# Shaping a minibinder against a DUF2716 protein

The target was a DUF2716 domain-containing protein from Micromonosporaceae. Its site consisted mostly of loops and strands, where aromatic side chains lay among several aspartates.

Target sequence: MTTGYSELRADHDAIWGRFYADFGFRPHTKRFPGITEPAPSVTWSFAALDDDPGYSRLDRFTDILHAALTTLAGDGSVLFLDWQHTGYRVWPGRAGFDFDRPGWLPSPFPDGDYSIYLAEDFRYGTFGHPWEASLCVFGAELLQLIEADLDEVLGPPIRRRAH

Starting minibinder, 68 residues: MEKIKISQRETYDMNYDKYVEFLKKIGLEELAEELIEKVNFNADFDRTMLSKKIFFALVRRKGYLKRD

Structure prediction before any mutation:
Amino acid sequence: MTTGYSELRADHDAIWGRFYADFGFRPHTKRFPGITEPAPSVTWSFAALDDDPGYSRLDRFTDILHAALTTLAGDGSVLFLDWQHTGYRVWPGRAGFDFDRPGWLPSPFPDGDYSIYLAEDFRYGTFGHPWEASLCVFGAELLQLIEADLDEVLGPPIRRRAH
Amino acid sequence: MEKIKISQRETYDMNYDKYVEFLKKIGLEELAEELIEKVNFNADFDRTMLSKKIFFALVRRKGYLKRD
């Protein structure tokens, strides 16, 4: 059975180099957003999840993003970038891919570090900032799929870039 | 939060063994065992990366995380 992920290996340095160049990634614990947020993009705070008994909001956020990435990627993959560690290709539509299953790749929620999901062509994705506790969603196609649901789950955005 | 608050800044840059030791030291033995189980289930991944992400997910879901 084919797994839902594979290590970037030889592609790792080129993909990270492009991410730094295209997004101006500047990691910092107290300066935000840490990238040049693309247009279009919308950034939400995860503050609504601070009061989430039973984790129903987190689970819904995870399901919303999983469904959207599956819709956009189809049979294809997206990139997961883990700063200073191994990056992965991830196939969200495969049976082995599950944000919540114990012991698989980390959530799109930025627990302990940046959580970065990118389309293979960088046209859409998410940038999770662990110290701001925020998620920047970019790309018109991804925003169209999830913006309304994220407004409901996470509340009003903290930043927006039009185009 | 209640009685336990874990600093994100002070725990950000630990490795697998240190995350397990830290949880045991502060009395969170069941979370330490859950961390070990989840890391072992995914033994093919980078253990340092995986242990960090699982550690923070576990402590956040319990309400123990202080975002500083």
């Amino acid at each position: 059975m084919t797994t839902g992920y594979s290590e970037l290996r030889a592609d790792h340095d080129a993909i990270w180099g492009r991410f730094y160049a295209d997004f101006g990634f500047r990691p910092h614990t107290k300066r935000f957003p840490g990238i040049t947020e693309p247009a279009p993009s919308v950034t939400w705070s995860f503050a609504a999840l601070d009061d989430d008994p039973g984790y129903s909001r987190l689970d819904r956020f995870t399901d919303i993003l999983h469904a959207a990435l599956t819709t956009l990627a189809g049979d294809g993959s997206v990139l997961f970038l883990d700063w200073q560690h191994t990056g992965y290709r991830v196939w969200p539509g495969r049976a082995g891919f599950d944000f919540d299953r114990p012991g698989w790749l980390p959530s799109p929620f930025p627990d302990g570090d940046y959580s970065i999901y990118l389309a293979e062509d960088f046209r859409y994705g998410t940038f999770g900032h662990p110290w701001e506790a925020s998620l920047c969603v970019f790309g018109a196609e991804l925003l169209q799929l999830i913006e309304a649901d994220l407004d409901e789950v996470l509340g009003p955005p903290i930043r927006r870039r039009a185009h | 939060m209640e009685k336990i608050k874990i600093s994100q800044r002070e725990t950000y840059d630990m490795n697998y063994d240190k995350y397990v030791e830290f949880l045991k030291k502060i009395g969170l033995e069941e979370l330490a065992e859950e961390l070990i189980e989840k890391v072992n289930f995914n033994a093919d991944f980078d253990r340092t990366m995986l242990s960090k992400k699982i550690f923070f997910a576990l402590v956040r879901r319990k309400g123990y995380l202080k975002r500083d």

Every effect on binding described here came from a calculation on a computed structure, with nothing measured. Each step applied mutations to the baseline, the best binder so far.

## The binder's loops and neighboring helices

Step 1 changed F to H at position 45, in the loop before helix 4, and K to I at position 53, within that helix. The starting design had no reliable placement on the target, so none of its residues had assignable contacts. The variant underperformed in silico and could not be placed either.

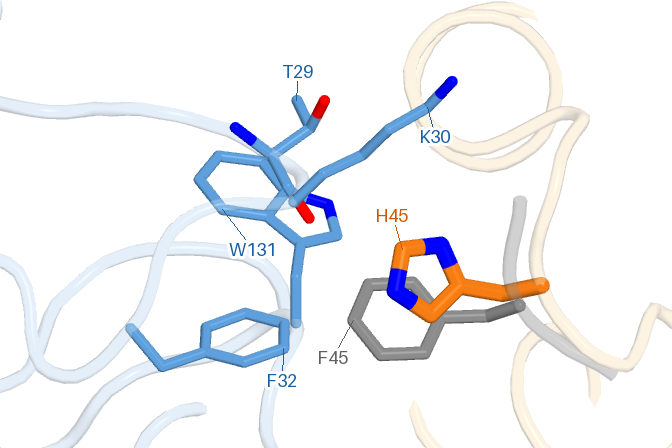
F to H at position 45 near target T29, K30, F32 and W131, with the old binder overlaid on the new pose, the old side chain gray, the new orange and target residues blue. The close-ups each come from a single predicted structure, whose polar contacts are dashed; the text goes by what most predictions agree on, which may be fewer bonds.

Step 2 paired D to P at loop position 46 with F to D at position 56 in helix 4. The predicted effect was negative. Proline restricts a backbone and aspartate suits helices poorly, but no dependable model showed whether either mattered.

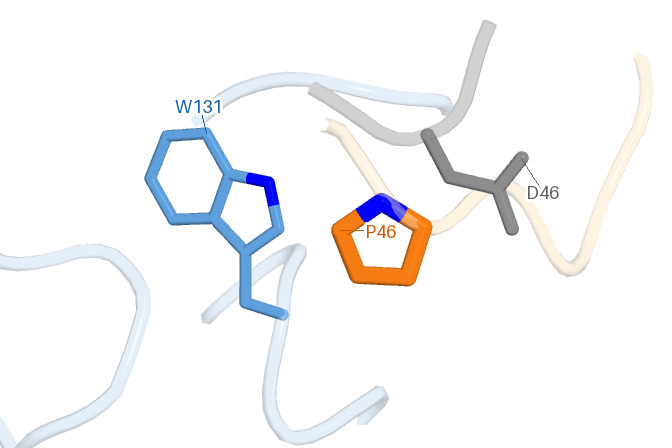
D to P at position 46, overlaid near target W131.

Step 3 made three loop mutations: F to L at position 45, D to T at position 46 and R to W at position 67. The modelled interaction got weaker, with no trustworthy contacts to explain why.

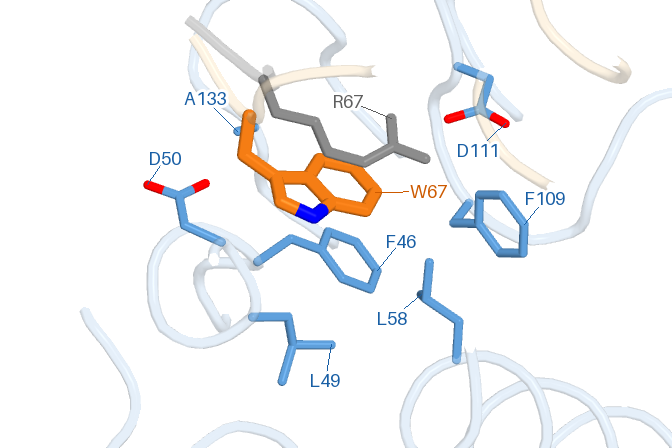
R to W at position 67, overlaid near target L58, F109, D111 and A133.

Step 4 combined N to M at loop position 42 with F to K at position 56 and A to N at position 57, making helix 4 more polar. This design underperformed in silico, and its orientation stayed uncertain.

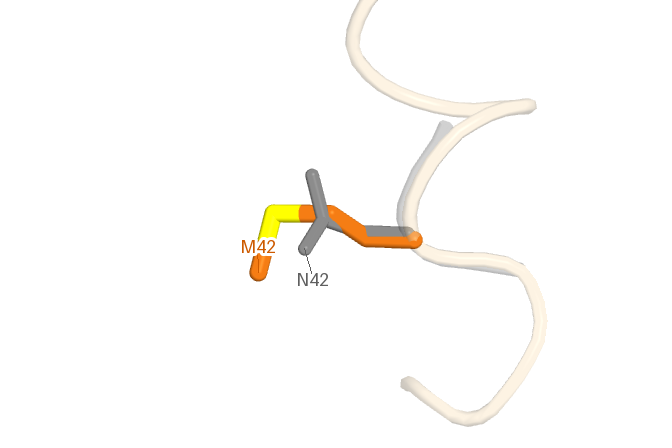
N to M at position 42 in overlay, with no target residue near enough to draw.

Step 5 changed K to L at position 38 in helix 3 and D to F at position 46. Its predicted effect was negative. Trading charges for hydrophobic side chains had not produced a defined interface.

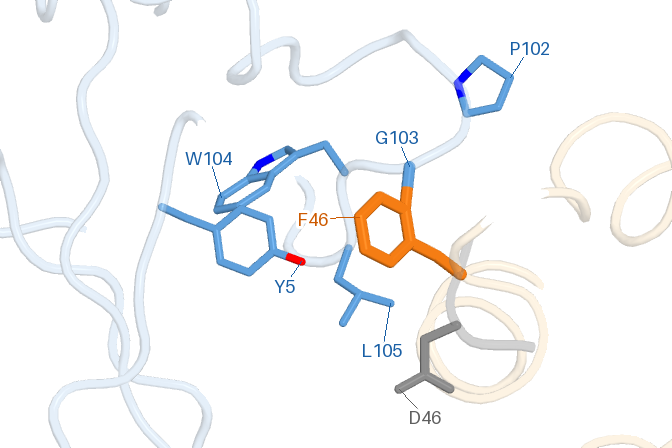
D to F at position 46, overlaid near target Y5, P102 and W104.

Step 6 introduced Q to F at position 8 and R to K at position 9, both in helix 1, plus T to E at position 48 in helix 4. The modelled interaction weakened, and the contacts remained unresolved.

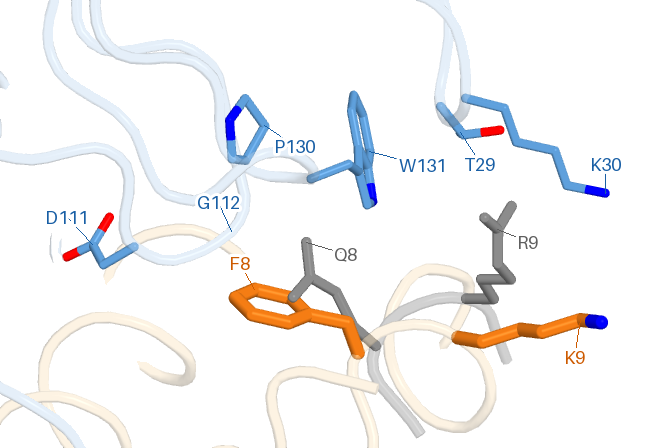
Q to F at position 8 and R to K at position 9, with target D111, P130 and W131.

Step 7 changed N to D at position 42, D to E at position 46 and F to Y at position 56. The variant underperformed in silico. These chemically modest mutations left the binder without a settled position.

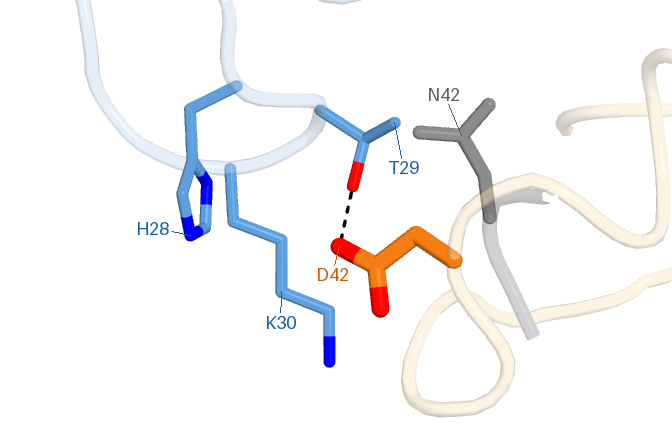
N to D at position 42, overlaid near target H28, T29 and K30.

Step 8 joined N to M at position 42 with D to L at position 46. The predicted effect of this more hydrophobic loop was negative, for no clear structural reason. The starting design remained the baseline.

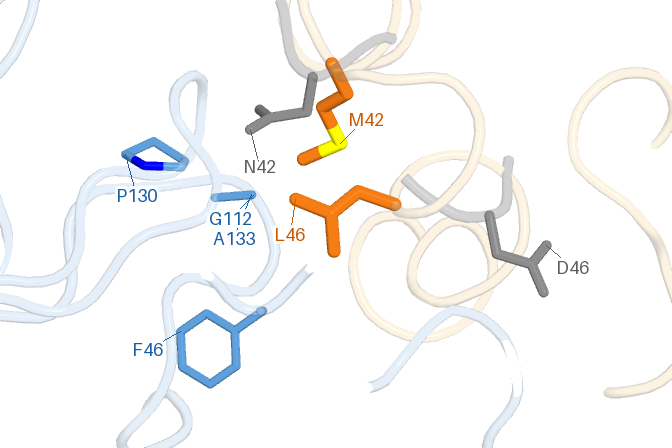
N to M at position 42 and D to L at position 46, overlaid near target G112, P130 and A133.

## The ends of helix 4

Step 9 changed T to E at position 48 and R to K at position 61. The variant outperformed the baseline in silico by a wide margin, and both mutations were carried forward.

The binder now had a well-defined placement. Its K61 packed against target Y55 and hydrogen-bonded to it through the backbone, while its E48 only grazed target H85. Lysine's flexible hydrocarbon stem may have fitted against the aromatic ring better than the bulkier arginine did. E48 had not been enough in step 6, but different mutations accompanied it there, so neither change could take sole credit.

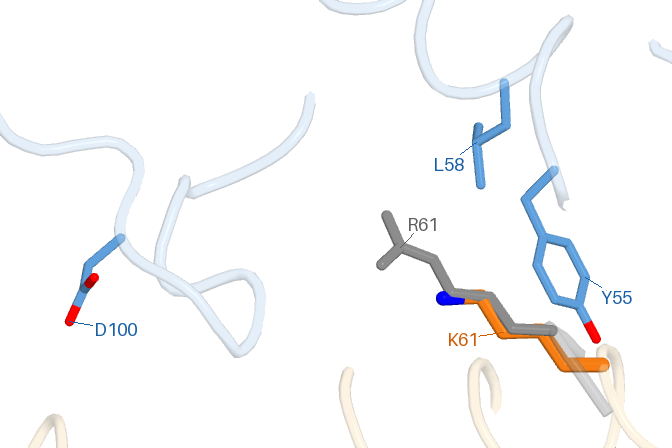
R to K at position 61, with target Y55, L58 and D100.

## The surfaces around target Y88 and D111

Step 10 put methionine at three sites: N to M at position 42, F to M at position 45 and K to M at position 61. In the baseline, N42 brushed target W104, F45 lay against target Y5, Y88, W104 and P106, and K61 held target Y55. The modelled interaction became much weaker, and the placement was lost. Methionine may have been a poor substitute for a flat ring among aromatic neighbors, though any of the mutations could have contributed.

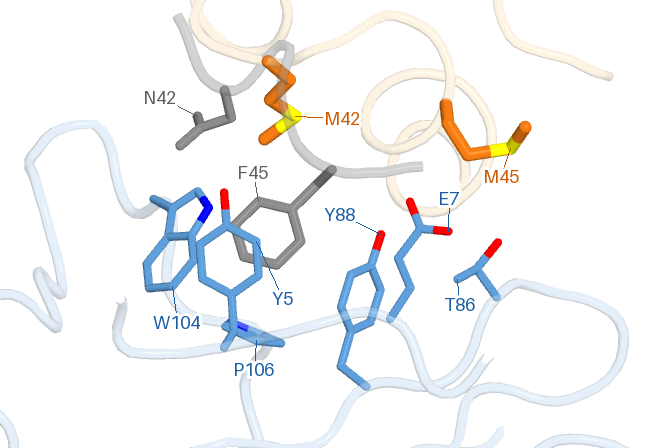
F to M at position 45 and N to M at position 42, overlaid near target Y5, Y88 and W104.

Step 11 changed F to Y at position 41 in helix 3 and D to S at position 46. F41 had rested on target P102. D46 had hydrogen-bonded to the side chain and backbone of target T86 and, through its own backbone, to target Y88. The predicted effect was strongly negative, leaving no reliable complex. Serine, shorter and uncharged, probably could not reproduce aspartate's bonds, although the added tyrosine hydroxyl was not tested separately.

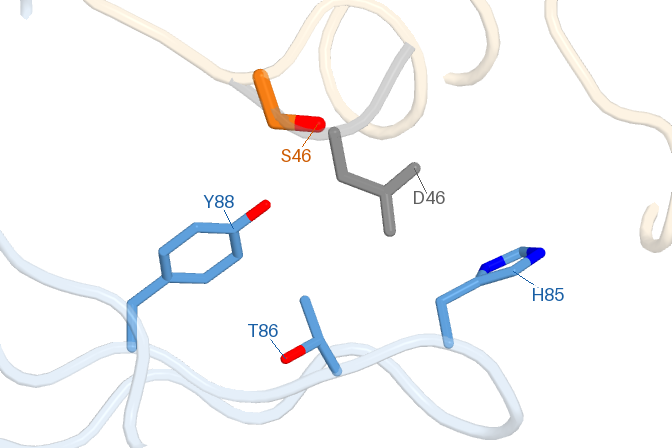
D to S at position 46, with target H85, T86 and Y88.

Step 12 made two mutations in helix 4, A to I at position 57 and R to Y at position 60. A57 had touched target D111, while R60 formed a salt bridge with that aspartate and leaned on target F109. The variant underperformed badly in silico and had no clear orientation. Losing the charge pair was a plausible cause, as was crowding by the branched isoleucine.

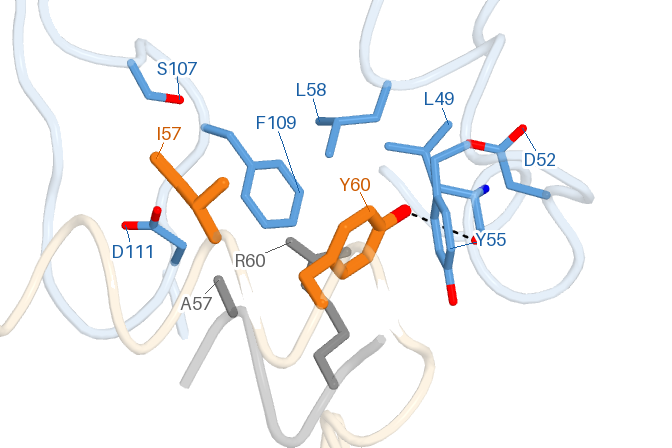
R to Y at position 60 and A to I at position 57, with target Y55, F109 and D111.

Step 13 combined K to V at position 38, which had no lasting target contact, with F to V at position 45, which sat in the target's aromatic patch. The modelled interaction weakened sharply, and no contacts could be assigned. Valine was probably too small to cover the patch, consistent with a preference for phenylalanine over the other residues tried there.

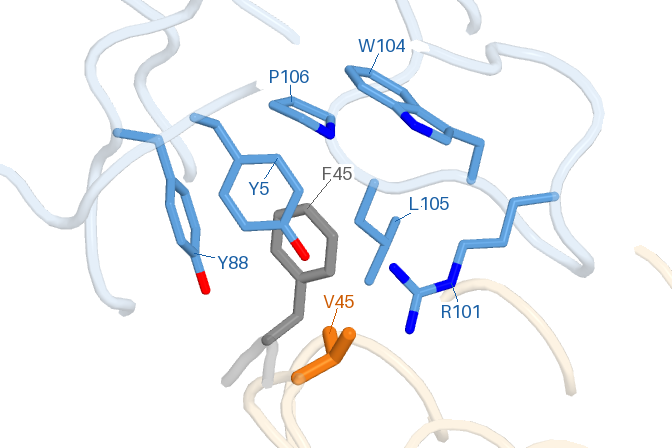
F to V at position 45, with target Y5, Y88, W104 and P106.

## Helix 4 and the target's aspartates

Step 14 changed D to G at loop position 44, K to R at position 53 and A to R at position 57. D44 had only skimmed target Y5, E7 and Y88. K53 had made faint contact with target F80, D82, D111 and D113 through S115, and A57 had packed against target D111. The predicted effect was positive, and this variant became the baseline.

R53 formed a salt bridge with target D82 and hydrogen-bonded to the target backbone at D111, D113 and Y114. R57 made a salt bridge with target D100, and G44 lightly touched target E7. Nearby, binder M49 replaced binder F45 against target P106 and left target H85. Added positive charge plausibly suited this acidic surface, but glycine's flexibility could also have helped the loop settle.

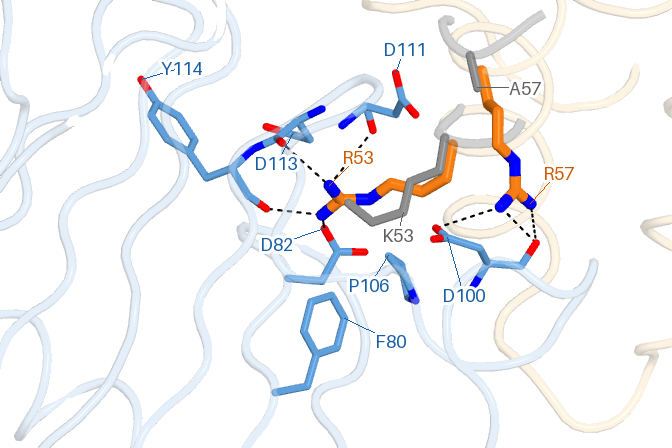
K to R at position 53 and A to R at position 57, with target D82, D100, D111 and D113.

Step 15 changed E to G at position 48, where the glutamate grazed target H85, and R to A at position 53, where the arginine engaged target D82 and the nearby backbone. This design underperformed greatly in silico and lost its placement. Alanine could supply neither the salt bridge nor those hydrogen bonds, a likely cost, and glycine may have loosened the helix.

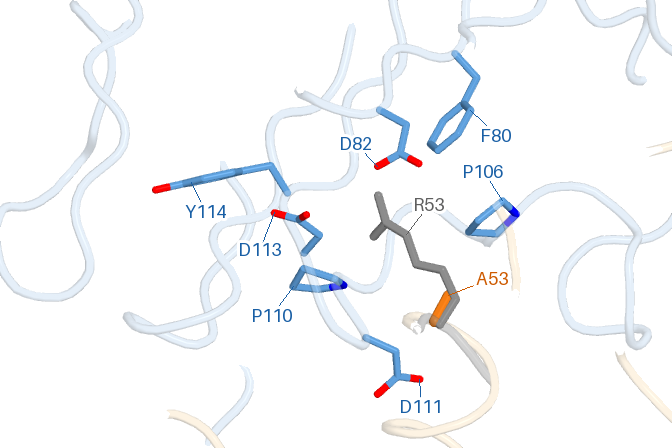
R to A at position 53, overlaid near target D82, D111, D113 and Y114.

Step 16 introduced R to K at position 53 and R to E at position 57. The arginines had formed salt bridges with target D82 and D100, respectively. The modelled interaction got stronger, and both mutations were kept.

K53 retained the bridge to target D82 and hydrogen-bonded to target S115. Binder D46 gained packing against target T86, and binder M49 returned to target H85. E57 lay against target D111 and close to the like charge of target D100, which should be unfavorable, so its contacts did not explain the gain. A better fit elsewhere may have outweighed the repulsion.

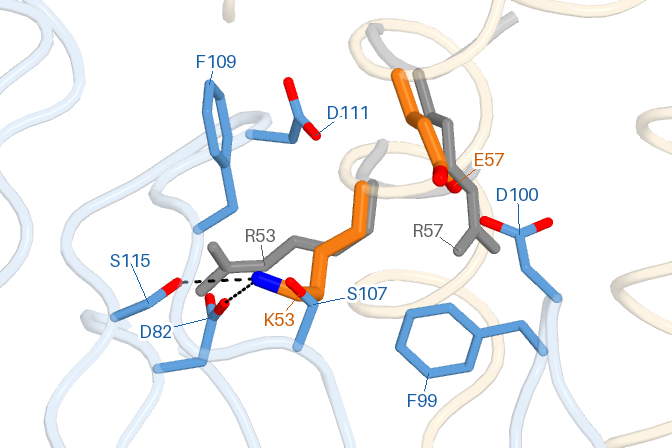
R to K at position 53 and R to E at position 57, with target D82, D100, D111 and S115.

## Packing along helix 4

Step 17 changed G to D at position 44, E to L at position 57 and K to R at position 61. The backbones of G44 and K61 had hydrogen-bonded to target Y5 and Y55, respectively, and E57 had rested on target D111. The predicted effect was large and negative, with no dependable placement. D44 had been compatible with a defined complex in step 9, whereas no design carrying R61 had formed one. That cast suspicion on the arginine without clearing the leucine.

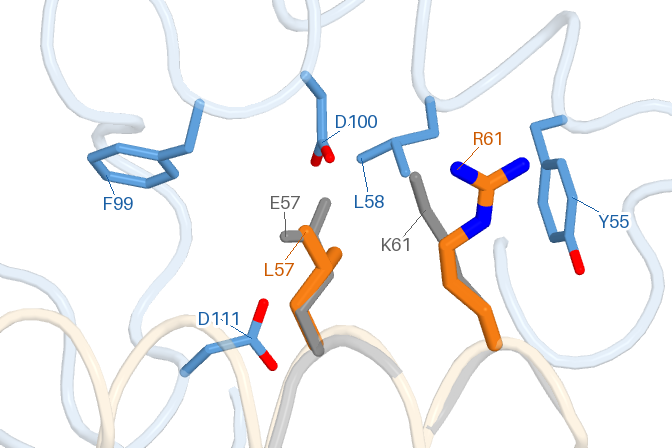
K to R at position 61 and E to L at position 57, overlaid near target Y55, D100 and D111.

Step 18 paired M to E at position 49 with F to W at position 56. M49 had nestled among target F80, D82, H85 and Y88, and F56 had covered target D111 and G112. The modelled interaction grew far weaker, and its geometry became uncertain. Glutamate probably fitted poorly in a largely aromatic pocket that already held an acid, and tryptophan may have been too bulky.

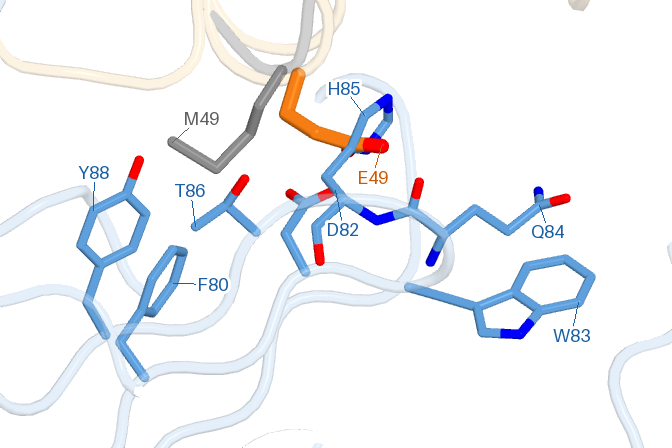
M to E at position 49, overlaid near target F80, D82, H85 and Y88.

Step 19 changed L to I at position 50, which had no persistent target contact, and K to V at position 61, which lay against target Y55. The variant underperformed heavily in silico and could not be placed reliably. Both new side chains branch near the backbone, which may have strained the helix, and valine lacked lysine's reach.

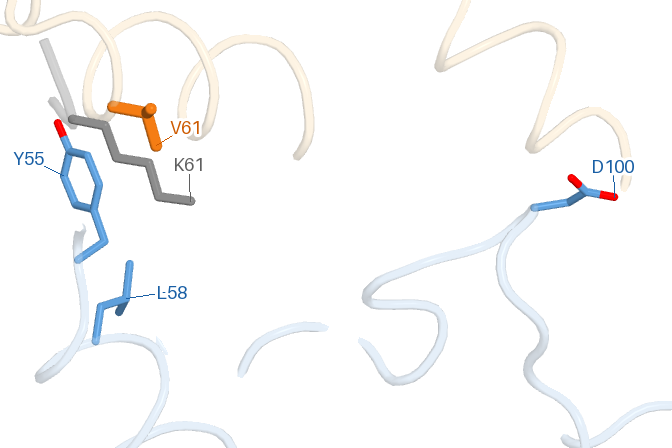
K to V at position 61, with target Y55, L58 and D100.

## The whole interface

The best design came from step 16 and far outperformed the start in silico. It carried D to G at position 44, T to E at position 48, A to E at position 57 and R to K at position 61, with position 53 back at its original lysine.

Final sequence: MEKIKISQRETYDMNYDKYVEFLKKIGLEELAEELIEKVNFNAGFDREMLSKKIFFELVRKKGYLKRD

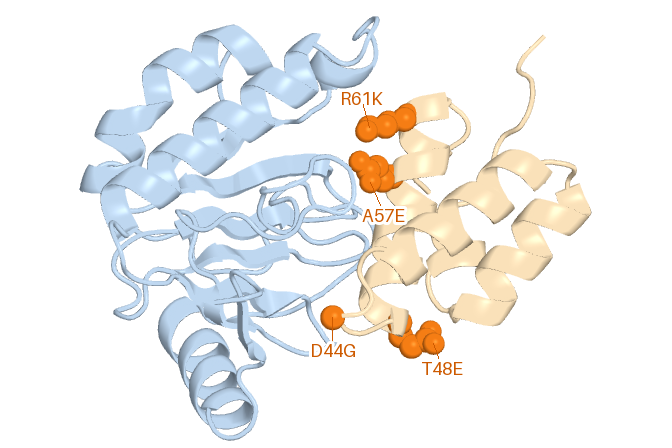
The final complex, with the target pale blue, the binder pale orange and side chains differing from the start as orange spheres.

The predictions favored a helix 4 that offered positive charges to the target's aspartates: binder K52 to D113, K53 to D82 and R60 to D111. Arginine also served at position 53. Packing came from a flexible, nonpolar M49 in the aromatic pocket, F56 over target G112, and K61 against target Y55. Position 57 accepted alanine or either charge, so not every nearby acid needed a partner.

In the preceding binder loop, the models favored G44 beside target Y5, an aromatic F45 against target Y5, Y88 and P106, and a hydrogen-bonding D46 at target T86. Binder Q8 and R67 added hydrogen bonds to the backbone of target P130, while binder Y12 met target D113 and W131.

Because mutations always came in groups, the cautions remained inferences. The predictions argued against replacing binder F45, D46 or F56, putting an acid at position 49, removing the positive charge at position 53 or 60, or exchanging K61, even for arginine.